Side-chain changes in a minibinder against the NUDIX enzyme YjhB

An isoleucine in a strand of the target, the ADP-ribose pyrophosphatase YjhB from Thermoactinomycetaceae, offered both its backbone and its side chain to a 74-residue minibinder. All structures were computed, and the effect of each mutation was inferred from those predictions rather than measured.

Target sequence: MKDRGSVILIRGNRVALIKRVRDGMTFYVIPGGRIKEGESPEDATIREAFEELGVTIAIKERVAIIEFNGGLQYYFLGEITGGTFGTGQGKEFTQLDRKRGTFETVWMEIKDLADHDVRPREIADLLLTGSVK

Starting binder: QNFEFRVIPSRGYRRLIFQSNDGQLYITARLEGGQWYFTVIEPPAKLNKEELRKLFKEAAKEFKKAEKEFLKKQ

Folding the sequences together gives this model.
């Protein structure tokens, strides 16, 4: 599995997520993507924020790392510094998908994370503790 | 970097404690769809990629050892 960088963006009491509908299932993921060769986790996360969300960001800190099958998934707290949220132009928003999946950027109230399939669950639980702001 | 491991099983999931010169780390483990996820939150020292891979490789080994001991007692 390849390494990934993802960003936690908080505005007030809401967090930025990508809503996915696939195979009749609705779930939400923390924005991010694969780290390219020669790219730092921070730089990958910044690039993916622009691609998926249409925003420029500054990385504030690394808050968690998840290991799965040899791959490292980095989670950063970030801050939006420009762009327009919801105007991402990555392949996920412009390609025909043979599956019934969709991508939609959303702001979800942090208190509601427990009521939805938010992935990874470890990050949703971290946000629900109120220790990340 | 020098790490010592202790495993503290608890109901619902398992935690691993790493003892280092800089303090303690907690790693949680979650099983989903037959696959393990290991998570460290706010590590007390900034670890580079190789140090992280080593940390998680050792954590997985210690977790599997603790799991085997738990199953023997069933």
């Amino acid at each position: 599995m390849k390494d990934r960088g993802s960003v936690i963006l908080i505005r007030g009491n809401r967090v930025a997520l990508i809503k996915r509908v696939r195979d009749g299932m609705t779930f939400y993921v923390i924005p991010g993507g694969r780290i390219k060769e020669g790219e730092s986790p921070e730089d990958a996360t910044i690039r993916e924020a622009f691609e998926e969300l249409g925003v420029t960001i500054a990385i504030k800190e690394r808050v968690a790392i998840i290991e799965f099958n040899g791959g490292l998934q980095y989670y950063f707290l970030g801050e939006i510094t420009g762009g327009t949220f919801g105007t991402g132009q990555g392949k996920e928003f412009t390609q025909l998908d043979r599956k019934r999946g969709t991508f939609e950027t959303v702001w979800m109230e942090i208190k509601d994370l427990a009521d939805h399939d938010v992935r990874p669950r470890e990050i949703a639980d971290l946000l629900l503790t109120g220790s990340v702001k | 970097q020098n790490f010592e491991f202790r495993v503290i099983p608890s109901r619902g999931y398992r935690r691993l404690i790493f003892q280092s010169n800089d303090g303690q780390l907690y790693i949680t483990a979650r099983l989903e769809g037959g696959q393990w996820y290991f998570t460290v939150i706010e590590p007390p020292a900034k670890l580079n990629k190789e140090e992280l891979r080593k940390l998680f490789k050792e954590a997985a080994k210690e977790f599997k050892k603790a799991e085997k001991e738990f199953l023997k007692k069933q």

The binder's fourth strand paired with the target backbone at I65 and E67, while its first helix covered target I65 and L72. Below, residues belong to the binder unless assigned to the target.

The first design carried E42->F, in the loop after the fourth strand, where glutamate made only a backbone hydrogen bond to target V63. The variant gained predicted affinity and became the current lead. F42 kept that bond and lay against target E61, V63 and S131, while P43 and P44 gained contacts with target R62. The ring probably helped by burying more surface.

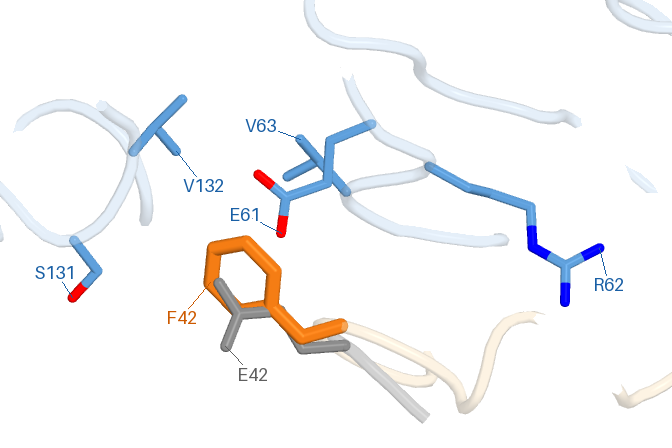
E42->F is shown with the old side chain in gray, the new one in orange, and target E61, R62, V63, S131 and V132 in blue. The close-ups each come from a single predicted structure, whose polar contacts are dashed; the text counts only contacts that most of the models share.

Y37->M changed a fourth-strand residue resting on target I66 and F68, and the accompanying F56->L changed a helix residue touching target I65, E67 and L72. The modelled hold was about as firm as that of the current lead, which was retained. M37 kept both contacts and L56 reached only target E67; new packing elsewhere may have compensated.

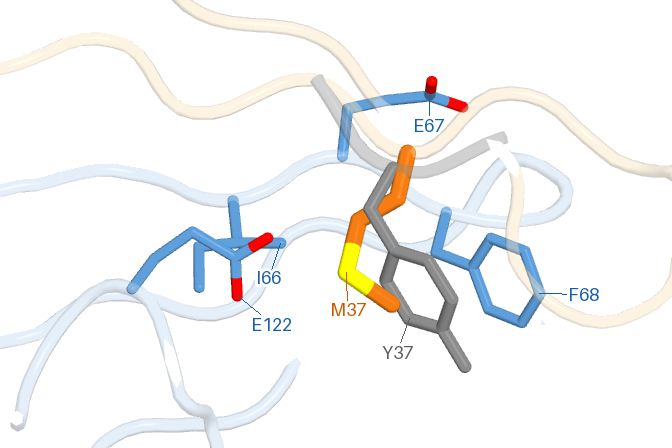
Y37->M is shown with target I66, E67, F68 and E122.

R30->W replaced a third-strand arginine salt-bridged to target E122. With it, R53->K replaced a helix arginine that bridged to target D3, hydrogen-bonded to the target G70 backbone and touched target L72. This form was predicted to perform far worse than the current lead. W30 still touched target E122, but both salt bridges disappeared, suggesting that at least one mattered.

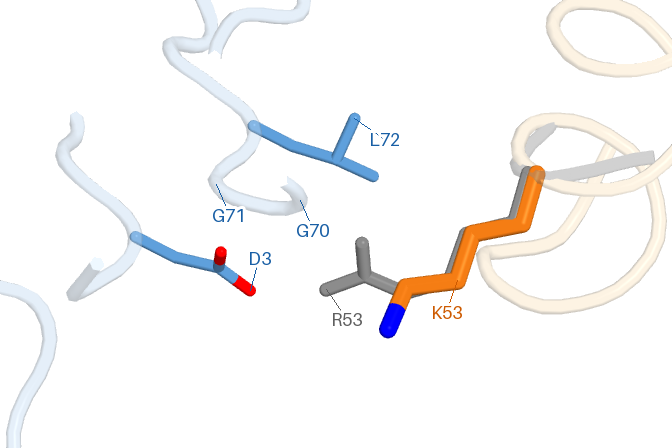
R53->K is shown with target D3, G70, G71 and L72.

Q35->K altered a fourth-strand residue lying against target F68. The computed complex was about equally stable, and the mutation was not kept. Lysine made the same contact, presumably through the methylene groups it shares with glutamine.

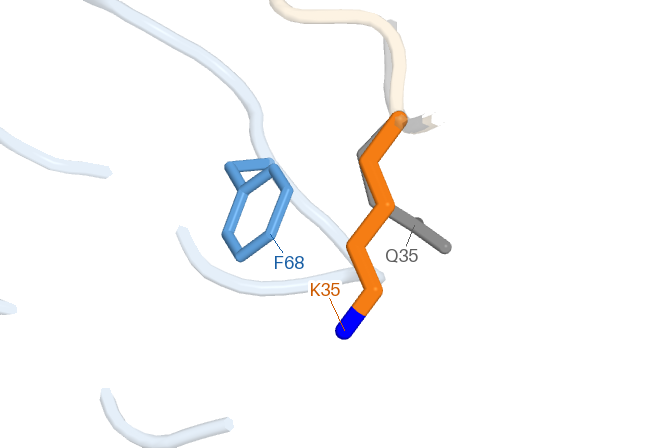
Q35->K is shown beside target F68.

P44->D and F56->R changed the loop proline bonded through its backbone to target R62 and the ring covering target I65, E67 and L72. The binder bearing both greatly underperformed the current lead in prediction. It could not be placed reliably, so contacts offered no explanation, although burying a charge among nonpolar side chains is generally costly.

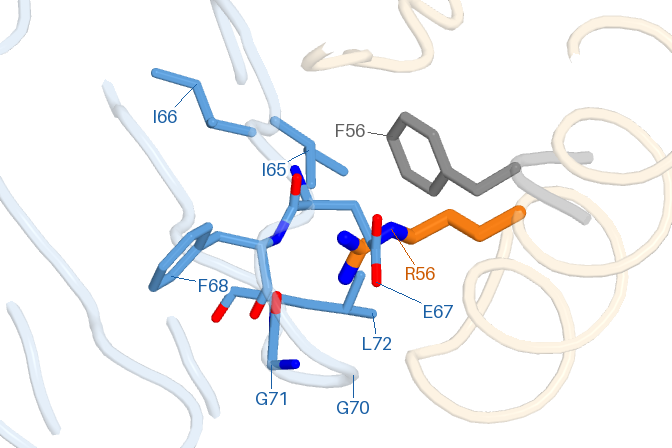
F56->R is laid onto the earlier design's pose, near target I65, E67 and L72.

R53->H and F56->L were combined in the helix, where the arginine met target D3, G70 and L72 and the phenylalanine met target I65, E67 and L72. Predicted affinity showed little change, and the current lead stood. H53 retained only target L72, and L56 only target E67, so the lost contacts appeared dispensable here.

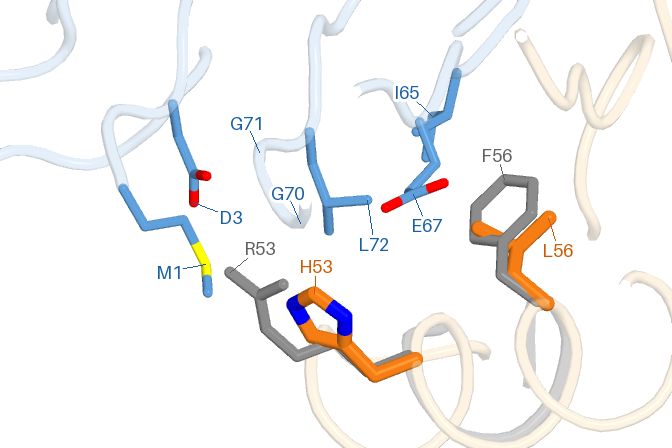
R53->H and F56->L are shown with target D3, I65, E67, G70 and L72.

Y37->M, at the position over target I66 and F68, was next paired with L52->I, at a helix leucine then touching only target I65. The variant gained predicted affinity, and both mutations were carried forward. M37 preserved its contacts, I52 reached target L72 as well, and E32 settled against target F68. Better nonpolar fit was a plausible cause, though neither mutation was tested alone.

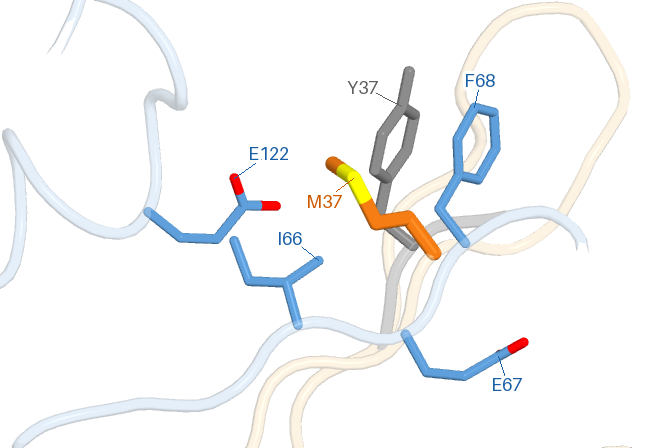
Y37->M is shown among target I66, E67, F68 and E122.

R53->K alone revisited the arginine contacting target D3, G70 and L72. The modelled hold was neither clearly firmer nor looser, and arginine stayed. Lysine touched only target L72, and this tolerance implicated R30->W in the earlier large loss.

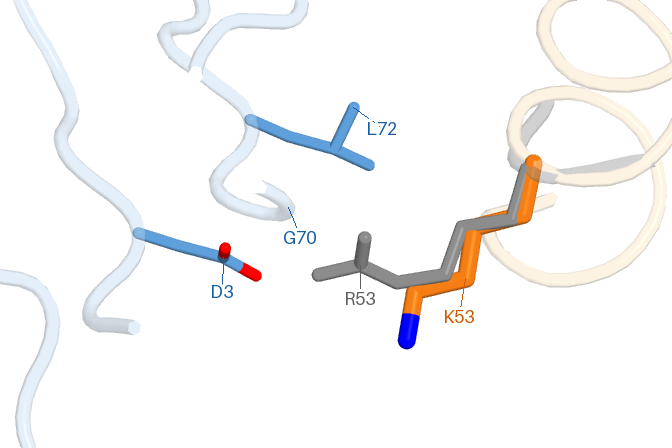
R53->K is shown with target D3, G70 and L72.

F56->Y added a hydroxyl to the ring lying on target I65, E67 and L72. This form was predicted to perform far worse than the current lead. Y56 hydrogen-bonded to the target I65 backbone but no longer packed against that residue. The bond probably did not repay the cost of burying a polar group.

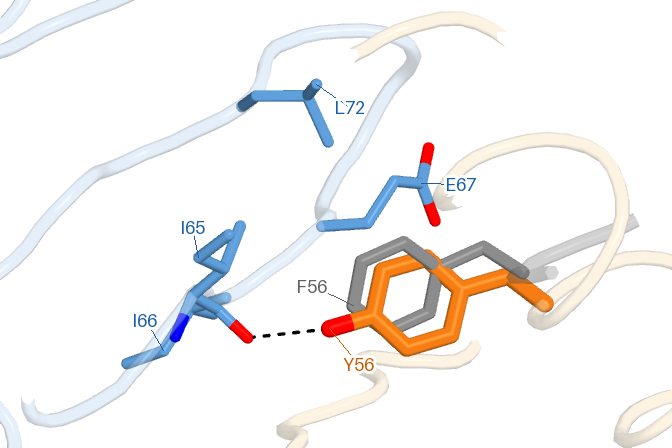
F56->Y is shown with target I65, I66, E67 and L72.

N2->K in a loop, T28->S in the third strand, and E50->K and A60->K in the helix changed residues lacking steady target contacts. The computed complex was more stable, and all four entered the current lead. K60 formed a salt bridge with target E67, S28 grazed target E122, and the other lysines found no lasting partner. The bridge was a likely contributor but was not isolated.

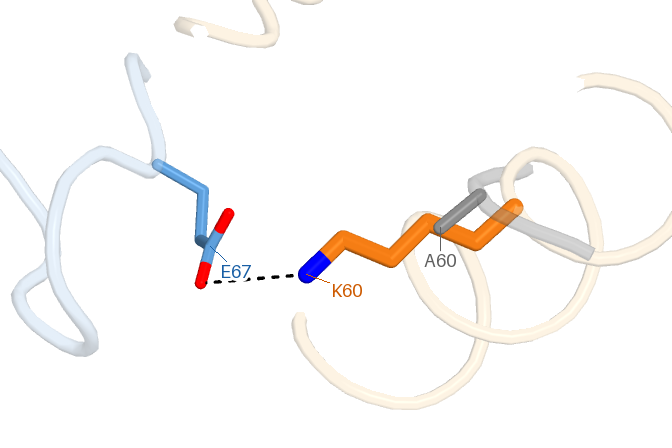
A60->K is shown beside target E67.

The next design combined E32->F, V40->A, A45->L and K60->I. Third-strand E32 had rested on target F68, fourth-strand V40 on target I65, and loop A45 lightly on target R62, while K60 had bridged to target E67. In prediction, this binder underperformed the current lead. F32 kept its contact, but A40 retained only its backbone bond, L45 made no steady contact, and the salt bridge vanished. Lost packing or charge pairing could each have been responsible.

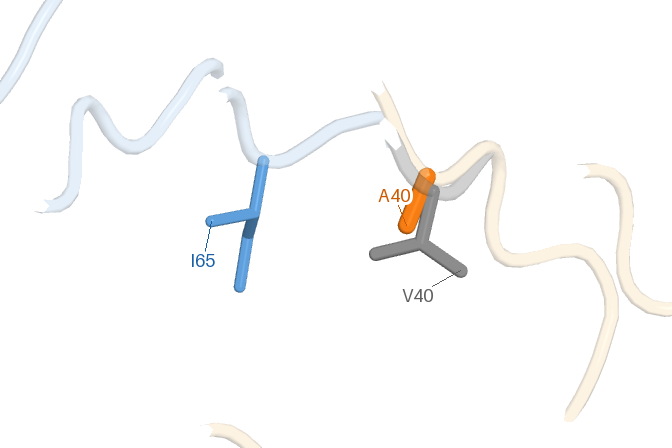
V40->A is shown beside target I65.

Y13->Q replaced a loop tyrosine that lay against target D125 and hydrogen-bonded to it. There was essentially no change in predicted affinity, and tyrosine was retained. Q13 had no steady contact, suggesting that this interaction contributed little.

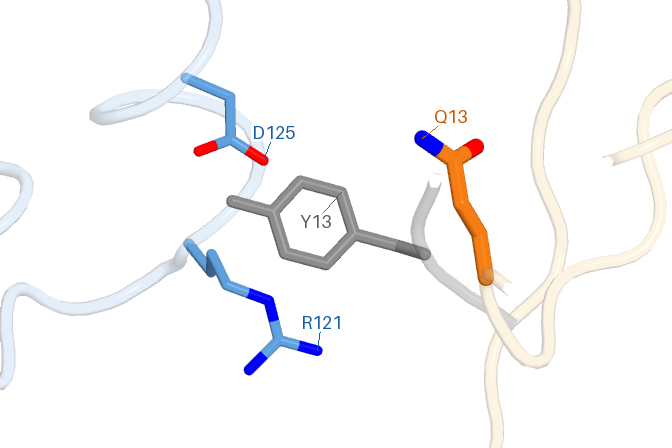
Y13->Q is shown with target R121 and D125.

S28->T reverted the serine grazing target E122, while F56->H changed the ring over target I65, E67 and L72. The variant lost much predicted affinity. T28 still brushed its neighbor, but H56 touched only target E67, V40 stopped packing against target I65, and the K60 salt bridge broke. The polar imidazole seemed the likelier cause.

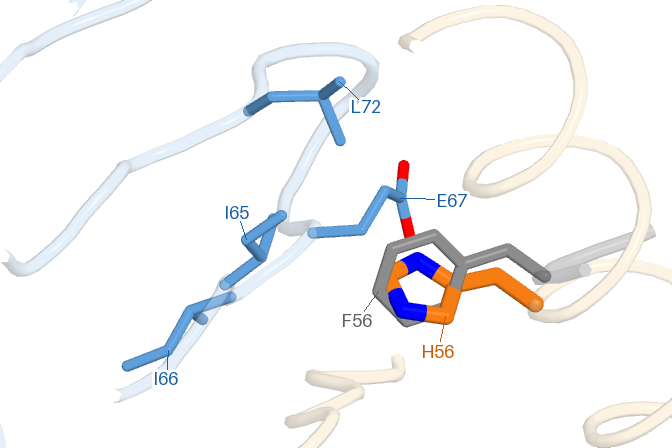
F56->H is shown with target I65, I66, E67 and L72.

V40->S and I41->V shortened fourth-strand side chains that met target I65 and L126, respectively. Judged against the current lead, the modelled hold was looser. V41 still reached target L126, whereas S40 kept only its backbone bond. As with alanine, lost packing at position 40 was a possible cause, though not an isolated one.

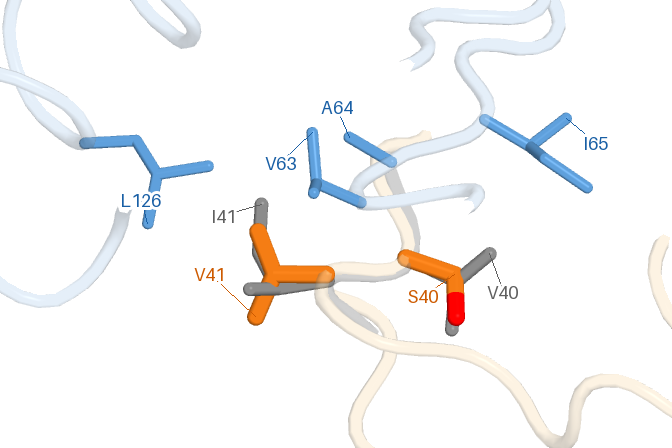
V40->S and I41->V are shown with target V63, A64, I65 and L126.

R14->D reversed the charge of a loop residue with no steady partner, and I41->F enlarged the side chain on target L126. This form was predicted to perform better and became the current lead. D14 formed a salt bridge with target R121, F41 spanned target E122 and L126, and F42 also reached target L126. Charge pairing and broader packing may both have helped.

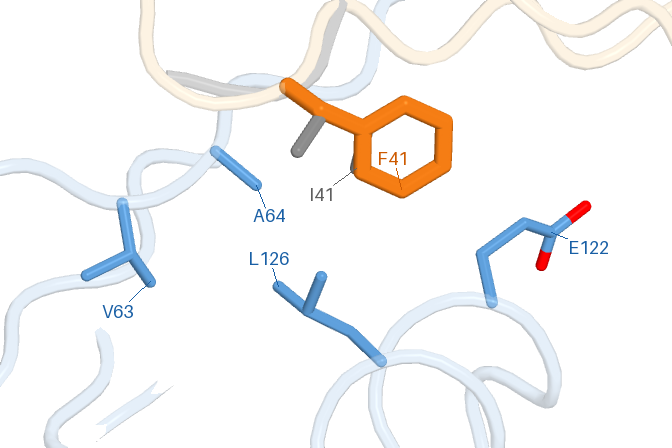
I41->F is shown with target V63, A64, E122 and L126.

S28->N and P44->A changed the serine skimming target E122 and the proline whose backbone bonded to target R62. The computed complex was less stable. N28 remained a marginal contact, and A44 lost the bond, perhaps because proline had held the loop in shape.

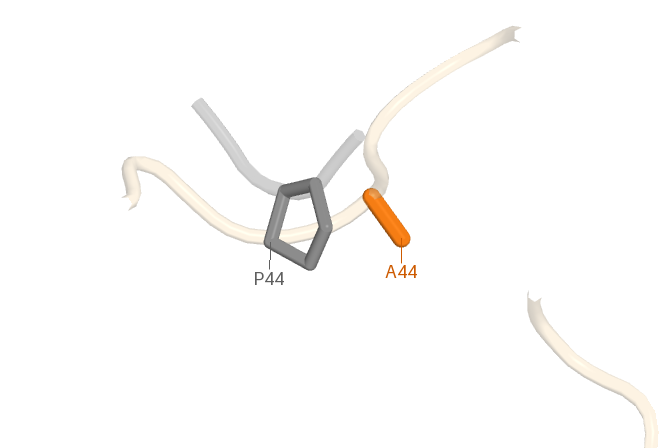
P44->A is shown with no target residue close enough to be drawn.

F56->H was then made alone, at the ring contacting target I65, E67 and L72. This binder fell far below the current lead in prediction. H56 hydrogen-bonded to target E67 but left target I65 and L72, and V40 and I52 also lost packing. Since leucine had been tolerated with similarly reduced contacts, polarity was a likelier explanation than size.

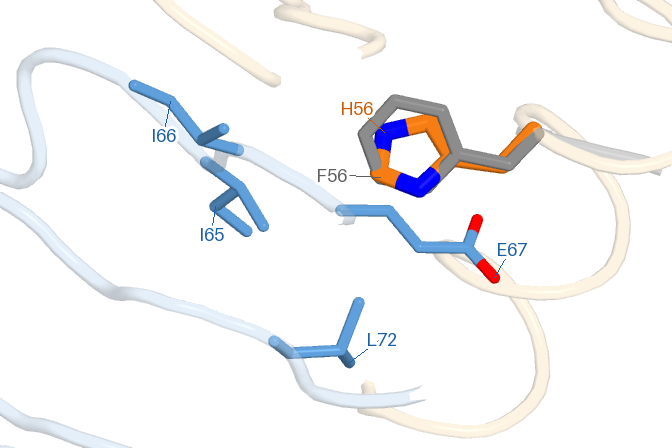
F56->H is shown among target I65, I66, E67 and L72.

The best design, predicted to bind far better than the start, carried N2->K, R14->D, T28->S, Y37->M, I41->F, E42->F, E50->K, L52->I and A60->K.

Final binder: QKFEFRVIPSRGYDRLIFQSNDGQLYISARLEGGQWMFTVFFPPAKLNKKEIRKLFKEAKKEFKKAEKEFLKKQ

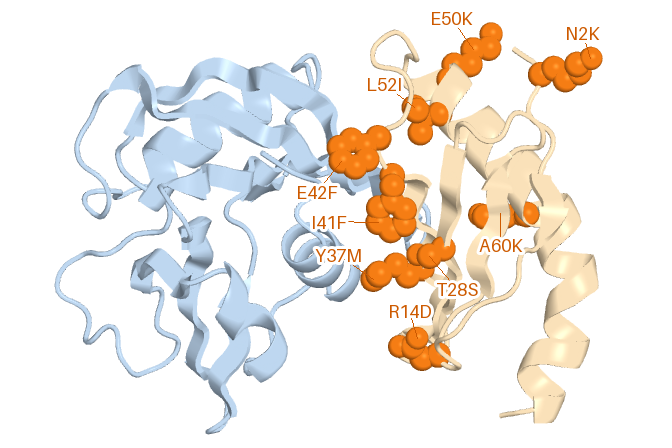
The final complex is shown with the target in pale blue, the binder in pale orange, and side chains that differ from the start as orange spheres.

Overall, the predictions favored backbone pairing with target V63, I65 and E67, surrounded by nonpolar side chains: M37 over target I66 and F68, F41 and F42 near target L126, and V40, I52 and F56 around target I65 and L72. Of the gains, only F42 was isolated. Favored designs also matched charges, with D14, R30 and K60 facing target R121, E122 and E67, while positions 13, 35 and 53 tolerated the substitutions tried. Designs that shrank V40, replaced P44 or put tryptophan at position 30 fared worse, always alongside other mutations. Most clearly, the predictions favored keeping position 56 nonpolar, as phenylalanine or leucine, and avoiding tyrosine, histidine and probably arginine there.